# Side-chain edits in a nanobody directed at a HicA domain protein

The starting design is a nanobody (VHH) that meets its target, the HicA domain toxin component of a toxin-antitoxin system, through all three complementarity-determining regions (CDRs) and part of its framework.

Target sequence: MPYNALGDLYKIEVVKRLQKMGCNVKSVHALNLILEKMGILIHSGDHWLTSKNGVKYTIYSSQVFDADAWHPSIVDAVLEYLQNSGRA

Starting nanobody: EVQLQASGGGLVQAGGSLRLSCAASRSLSSFIRMGWYRQAPGKQRELVASITSSGLIYYPDSVKGRFAISRDNAENTVYLQMNSLKPEDTAVYYCNTVTREREVFWGQGTQVTVSS

Residues are numbered sequentially along each chain, not by an antibody scheme. Structures and outcomes are all computed, so every statement about binding is a prediction from a modelled interface.

In CDR1, Arg33 forms a salt bridge with target Asp8, hydrogen-bonds to the backbone of target Tyr57 and Thr58, and lies against target Ile59 and His71. The binder's Ile32, Val98 and Arg102 also gather around Ile59. In CDR2, Ser50 and Thr52 meet target His71, Leu56 rests on target Lys56 and Tyr57, and Tyr58 reaches target Arg17, Pro72 and Ser73. Framework Tyr37 and CDR3 Val104 contact target Leu6.

Each variant is built on, and compared with, the parent, meaning the best design up to that point. All edits are in the binder.

## Around target Ile59 and the neighboring helices

The first variant combines Ile32Leu with Ser54Pro. Ile32 lies against target Ile59, while Ser54 only grazes target Lys56. The modelled interaction gets weaker. Leu32 spreads across target Ile59, Tyr60 and Ser61, and Pro54 meets Lys56, but binder Arg33 loses its contact with Ile59. That loss or proline's constraint on the loop may outweigh the added contacts.

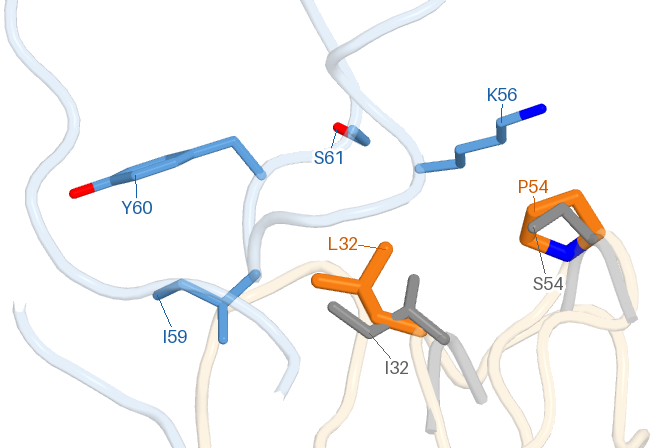
Ile32Leu and Ser54Pro near target Lys56, Ile59, Tyr60 and Ser61, with old side chains gray, new ones orange and target residues blue. Dashes in these pictures mark polar contacts in a single prediction; the text goes by what most predictions agree on, which may be fewer bonds.

Val98Ala shortens a CDR3 side chain that also touches target Ile59. The calculation favors this variant, which becomes the parent. Ala98 merely brushes target Tyr60. Binder Arg102 gains a salt bridge with target Asp68, and Arg33 loses its hydrogen bond to the target Thr58 backbone. The smaller residue may give CDR3 room to settle differently.

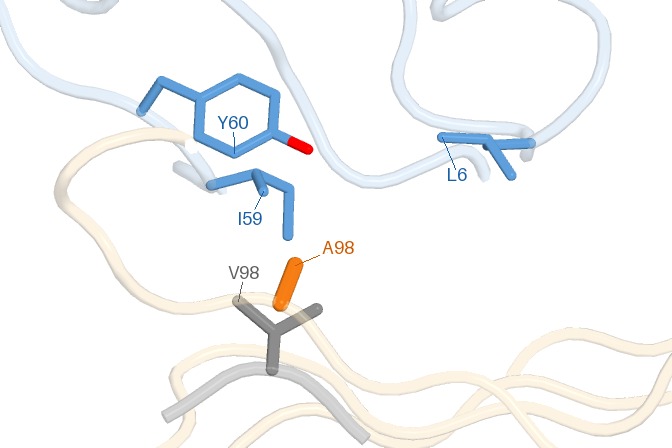
Val98Ala beside target Leu6, Ile59 and Tyr60.

Leu56Ile moves the branch point of the side chain resting on target Lys56 and Tyr57. The modelled interaction becomes much weaker. Ile56 touches the same two residues, so the contacts do not explain the drop. Branching next to the backbone may fit poorly here.

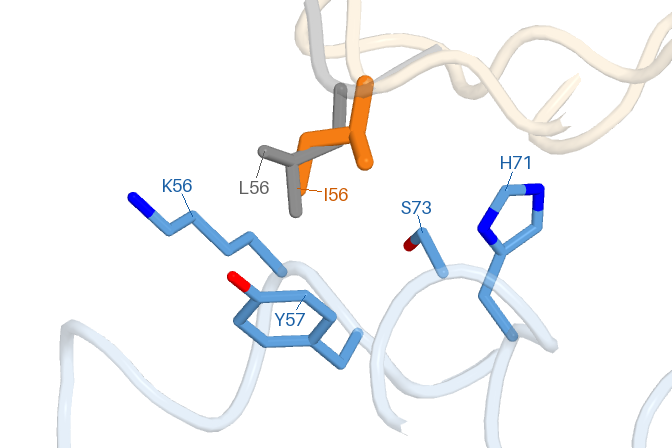
Leu56Ile with target Lys56, Tyr57, His71 and Ser73.

Ile32Ser is paired with Asn96Val. In the parent, Ile32 contacts target Ile59 and Asn96 just reaches target Leu6. The pair is disfavored by the calculation. Ser32 keeps little contact with Ile59, while Val96 and the binder's Arg33 and Leu47 close on Leu6. Binder Arg102 gains a hydrogen bond to target Tyr60, and Tyr58 leaves target Ser73. Lost nonpolar cover on Ile59 is a plausible cost, though neither edit is tested alone.

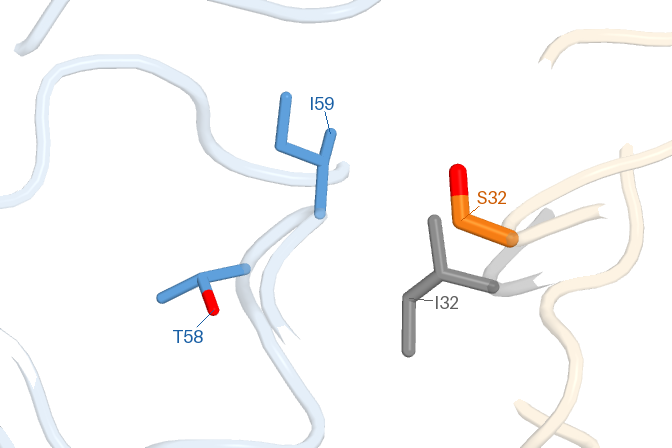
Ile32Ser beside target Thr58 and Ile59.

Tyr58Ile replaces a ring that, in this parent, lies along target Pro72, Ser73 and Asp76. The calculation strongly disfavors it and finds no reliable placement for the binder. A short, branched hydrocarbon probably matches this partly polar helix surface poorly.

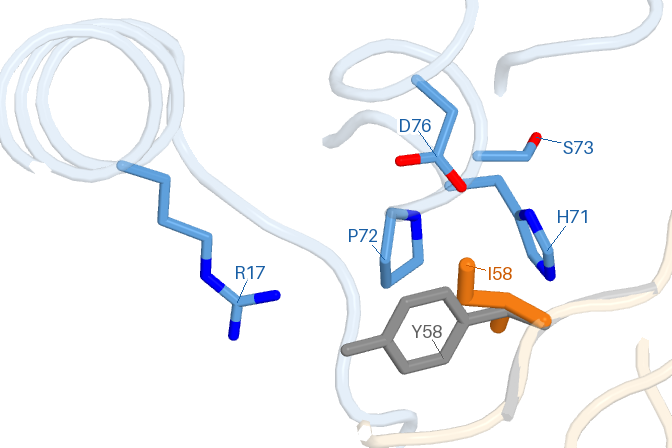
Tyr58Ile with target Arg17, His71, Pro72, Ser73 and Asp76.

Ser54Phe and Leu56Phe put two rings into CDR2, where serine skims target Lys56 and leucine covers Lys56 and Tyr57. A much weaker modelled interaction results. Both rings contact Lys56, and Phe56 retains Tyr57. Binder Arg33 and Tyr37 gain hydrogen bonds to the target backbone, but the salt bridge from Arg102 to target Asp68 disappears. Two nearby rings may crowd the loop, although the contacts do not settle the cause.

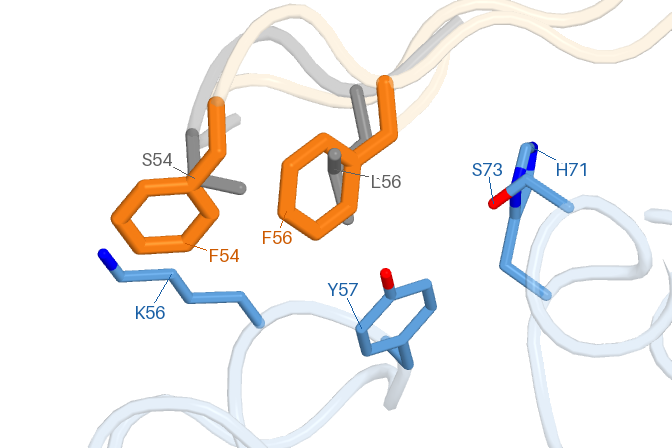
Ser54Phe and Leu56Phe near target Lys56, Tyr57, His71 and Ser73.

## Target His71 and the polar contacts of the three CDRs

Ser50Pro alters a residue that both sits against target His71 and hydrogen-bonds to it. This variant is heavily disfavored, and the model cannot place it with confidence. Proline lacks the hydroxyl and restricts the backbone, and either could disturb the fit.

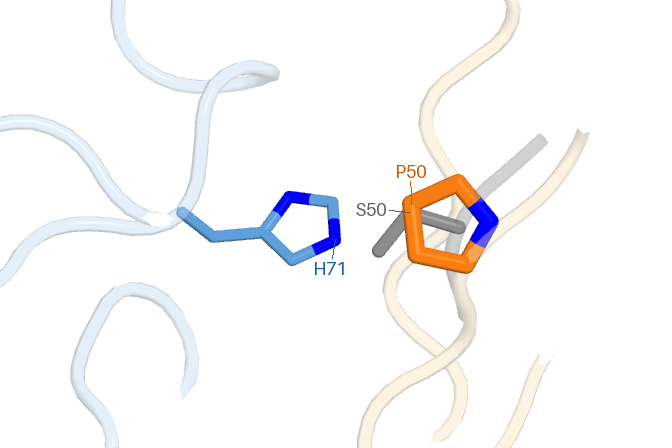
Ser50Pro beside target His71.

Arg100Tyr and Arg102Leu remove two positive charges from CDR3. Arg100 hydrogen-bonds to target Thr58 and touches Ser61, while Arg102 lies on target Tyr60 and pairs with Asp68. The modelled interaction weakens. Tyr100 finds no stable partner, and Leu102 rests on target Ile59. New hydrogen bonds from binder Tyr37 and Asn96 to the target Ala5 backbone apparently fail to replace the arginines' polar contacts.

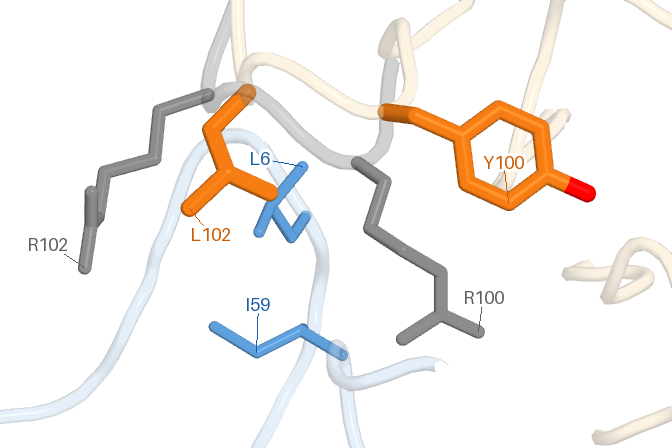
Arg100Tyr and Arg102Leu near target Leu6 and Ile59, with the old binder laid onto the new pose.

Ser50Ala removes only the hydroxyl that bonds to target His71. The calculation disfavors it by a wide margin, and no dependable complex emerges. Alanine adds neither bulk nor proline's rigidity, which suggests that the hydrogen bond itself matters.

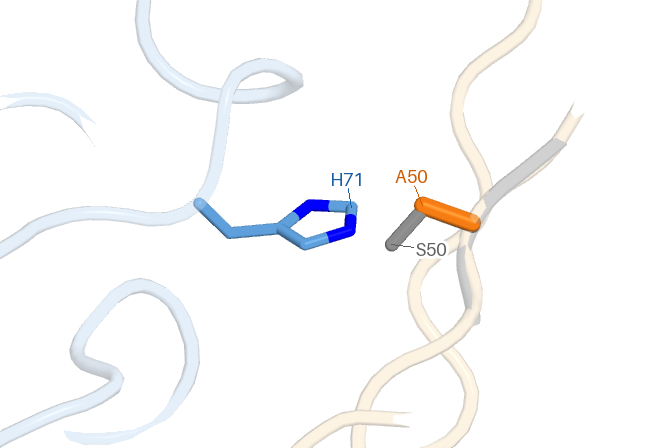
Ser50Ala at target His71, with the variant laid onto the parent's pose.

Leu56Arg comes with Arg102Gln, changing the leucine on target Lys56 and Tyr57 and the arginine that meets target Tyr60 and Asp68. The modelled interaction is far weaker, with the binder's position left uncertain. Arg56 would bring a positive charge near the target lysine, and neutral Gln102 cannot form a salt bridge. Either could contribute.

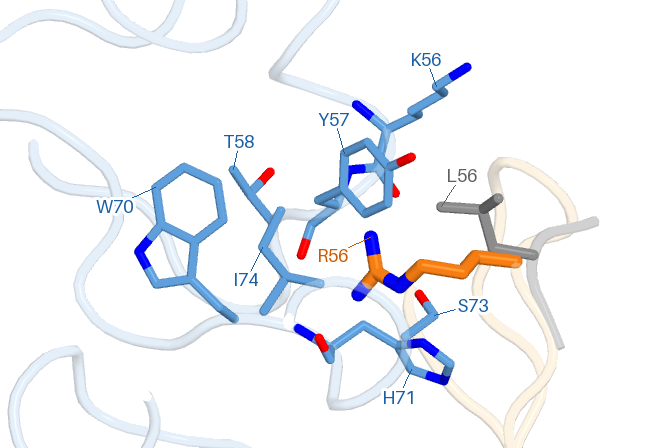
Leu56Arg near target Lys56, Tyr57, His71 and Ser73, with the variant laid onto the parent's pose.

Arg33Lys keeps the charge of a residue that pairs with target Asp8 and lies against target Ile59 and His71. The variant is strongly disfavored and has no trustworthy binding geometry. Charge alone seems insufficient: arginine's flat guanidinium group reaches farther and offers more hydrogen bonds and packing surface than lysine's amine.

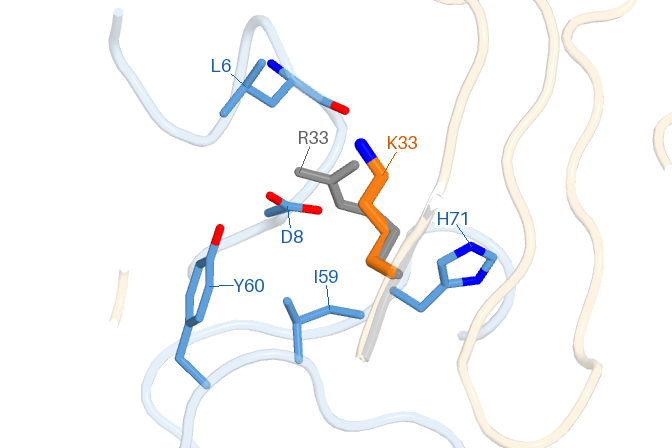
Arg33Lys among target Leu6, Asp8, Ile59, Tyr60 and His71, with the variant laid onto the parent's pose.

## The helical faces opposite CDR2 and the target loop beside them

Ser54Leu and Leu56Trp enlarge the serine at the edge of target Lys56 and the leucine over Lys56 and Tyr57. The modelled interaction weakens sharply, and the binder has no well-defined placement. The combined bulk may be more than this surface accommodates.

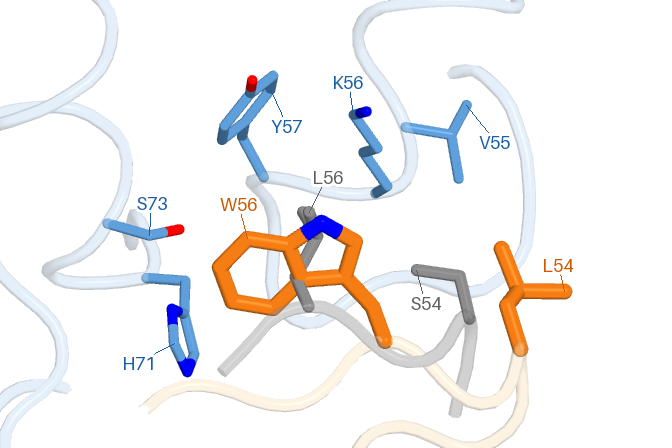
Ser54Leu and Leu56Trp near target Val55, Lys56, Tyr57, His71 and Ser73.

Tyr58Asn substitutes a small amide for the ring along target Pro72, Ser73 and Asp76. It is disfavored by the calculation, though less severely than isoleucine. Asn58 still touches Pro72 and Ser73 and hydrogen-bonds to Asp76, while binder Val104 gains target Ala5. The flat, polar amide probably suits the site but covers less of it than a ring.

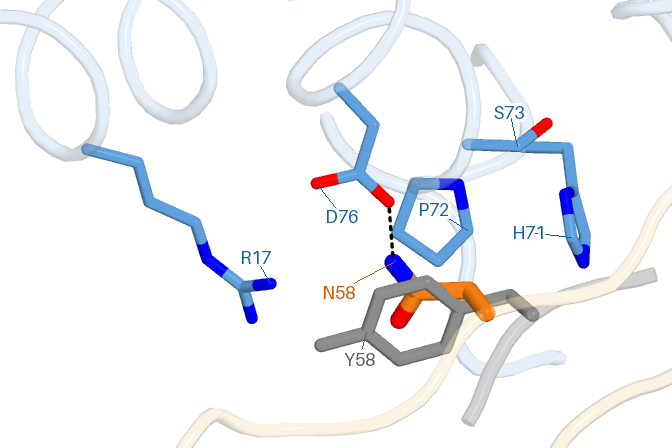
Tyr58Asn with target Arg17, His71, Pro72, Ser73 and Asp76.

Leu56Ser and Tyr58Gly trim the side chains facing target Lys56 and Tyr57 on one side and target Pro72, Ser73 and Asp76 on the other. The modelled interaction gets far weaker, and no convincing arrangement is found. Together the edits likely remove much of the packing surface of CDR2.

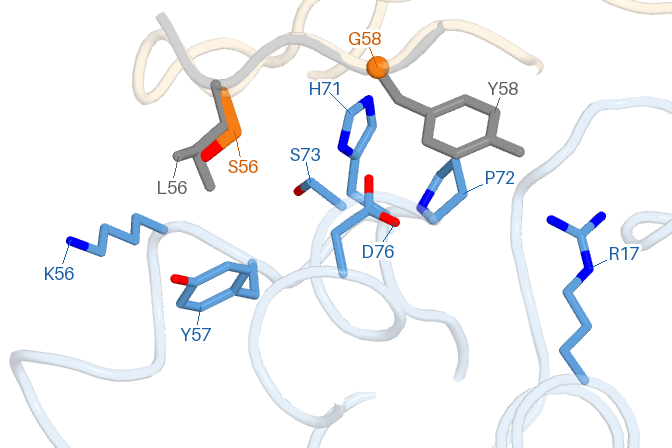
Leu56Ser and Tyr58Gly near target Lys56, Tyr57, Pro72, Ser73 and Asp76, with the variant laid onto the parent's pose.

Ile32Leu is next combined with Arg100Lys. The original residues contact target Ile59 and target Thr58 and Ser61, respectively. The calculation disfavors the combination. Leu32 hardly reaches Ile59, Lys100 makes no lasting contact, and binder Arg102 loses target Asp68. Binder Arg33, Tyr37 and Asn96 gain hydrogen bonds to the target backbone, but these seem not to offset the looser fit.

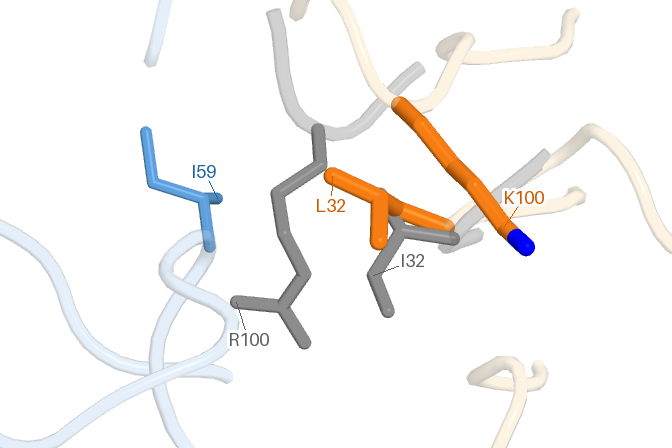
Ile32Leu and Arg100Lys near target Ile59, with the old binder laid onto the new pose.

Leu56Phe is paired with Tyr58Phe, replacing the leucine on target Lys56 and Tyr57 and the tyrosine on target Pro72, Ser73 and Asp76. The modelled interaction gets stronger, and this variant, which retains Ala98, becomes the parent. Phe56 keeps leucine's partners. Phe58 holds Pro72 and Ser73 and joins binder Leu47 against target Tyr3. Binder Val104 gains target Ala5, and Arg102 trades its Asp68 salt bridge for a hydrogen bond to target Tyr60.

The new packing around Tyr3 may explain the gain, but neither edit can be credited alone. The contrast with the earlier Phe54 and Phe56 variant suggests that the effect of Phe56 depends on its neighbors.

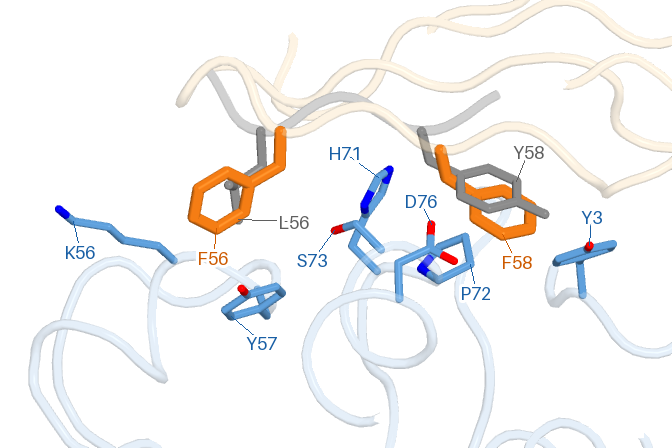
Leu56Phe and Tyr58Phe with target Tyr3, Lys56, Tyr57, Pro72, Ser73 and Asp76.

## The CDR2 residues facing target His71

Ser50Asn offers a larger polar group in place of the hydroxyl bonded to target His71. Against the new parent it is greatly disfavored, and its placement is unreliable. Asparagine can form hydrogen bonds, but its size or geometry may be unsuitable this close to the histidine.

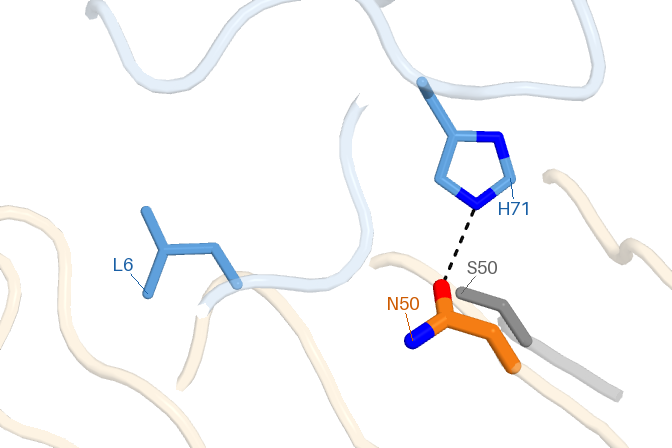
Ser50Asn near target Leu6 and His71.

Thr52Ser removes a methyl group from another residue lying against target His71. The modelled interaction is essentially unchanged, and the parent keeps threonine. Ser52 preserves the contact, and binder Arg100 picks up target Ile59. The methyl appears to contribute little.

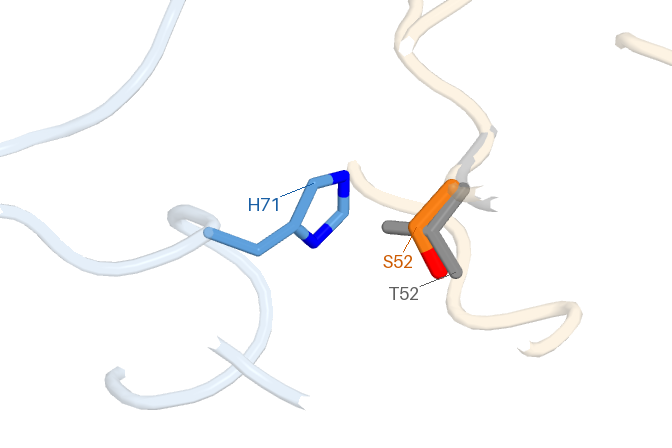
Thr52Ser beside target His71.

Ser50Gly deletes the side chain that touches and hydrogen-bonds to target His71. A far weaker modelled interaction follows, without a credible docked position. Taken with proline, alanine and asparagine, this points to a need for a small hydroxyl at position 50.

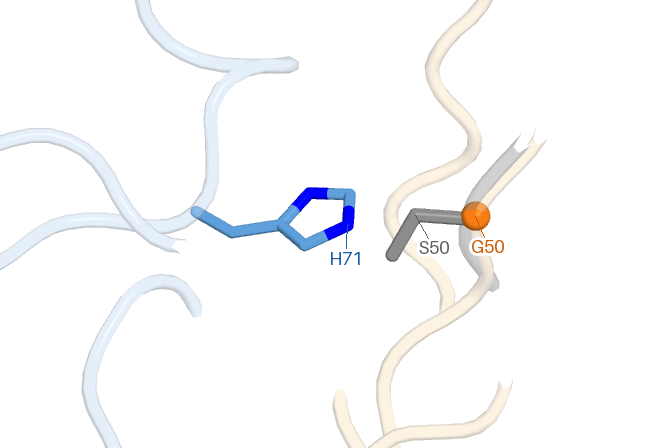
Ser50Gly at target His71, with the variant laid onto the parent's pose.

## The resulting design and the target's preferences

The best design carries Val98Ala, Leu56Phe and Tyr58Phe. The calculation favors it far above the starting nanobody and predicts its interface with confidence.

Final nanobody: EVQLQASGGGLVQAGGSLRLSCAASRSLSSFIRMGWYRQAPGKQRELVASITSSGFIFYPDSVKGRFAISRDNAENTVYLQMNSLKPEDTAVYYCNTATREREVFWGQGTQVTVSS

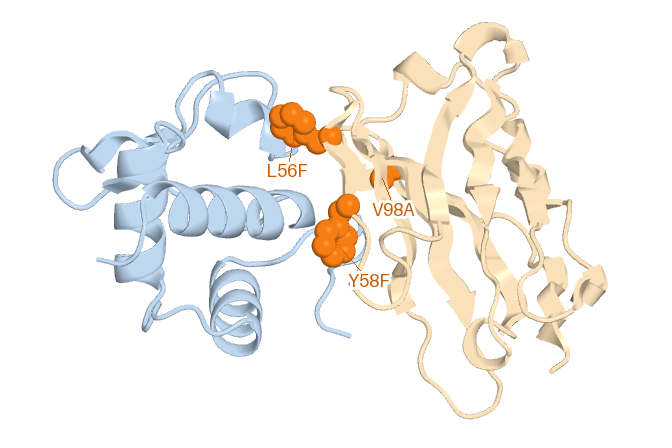
The whole final complex, with the target pale blue, the binder pale orange and side chains that differ from the start as orange spheres.

The predictions favor a binder that closely matches target His71 and Asp8. Ser50 hydrogen-bonds to the histidine, while Arg33 lies against it, pairs with Asp8 and bonds to the target Tyr57 backbone. Even conservative replacements at these two binder positions are strongly disfavored. Position 52 accepts either threonine or serine.

Along the target helices, the calculation prefers a ring at binder position 58, over target Pro72 and Ser73. The best combination is Phe58, also reaching target Tyr3, with Phe56 over target Lys56 and Tyr57. Framework residues extend this surface, with Leu47 on Tyr3 and Lys64 forming a salt bridge with target Asp76.

Around target Leu6, Ile59 and Tyr60, the predictions favor a small alanine at binder position 98. They also support keeping Ile32 on Ile59, Arg100 bonded to the Ile59 and Tyr60 backbone, and Arg102 bonded to Tyr60, although these three positions are changed only in paired edits.

The clearest substitutions to avoid are lysine at binder position 33, departures from serine at 50, and isoleucine at 56 or 58. Paired edits also argue against proline or bulky residues at 54, and against arginine, tryptophan or serine at 56. Added contacts alone are a poor guide, since several variants gain them while their modelled interaction gets weaker.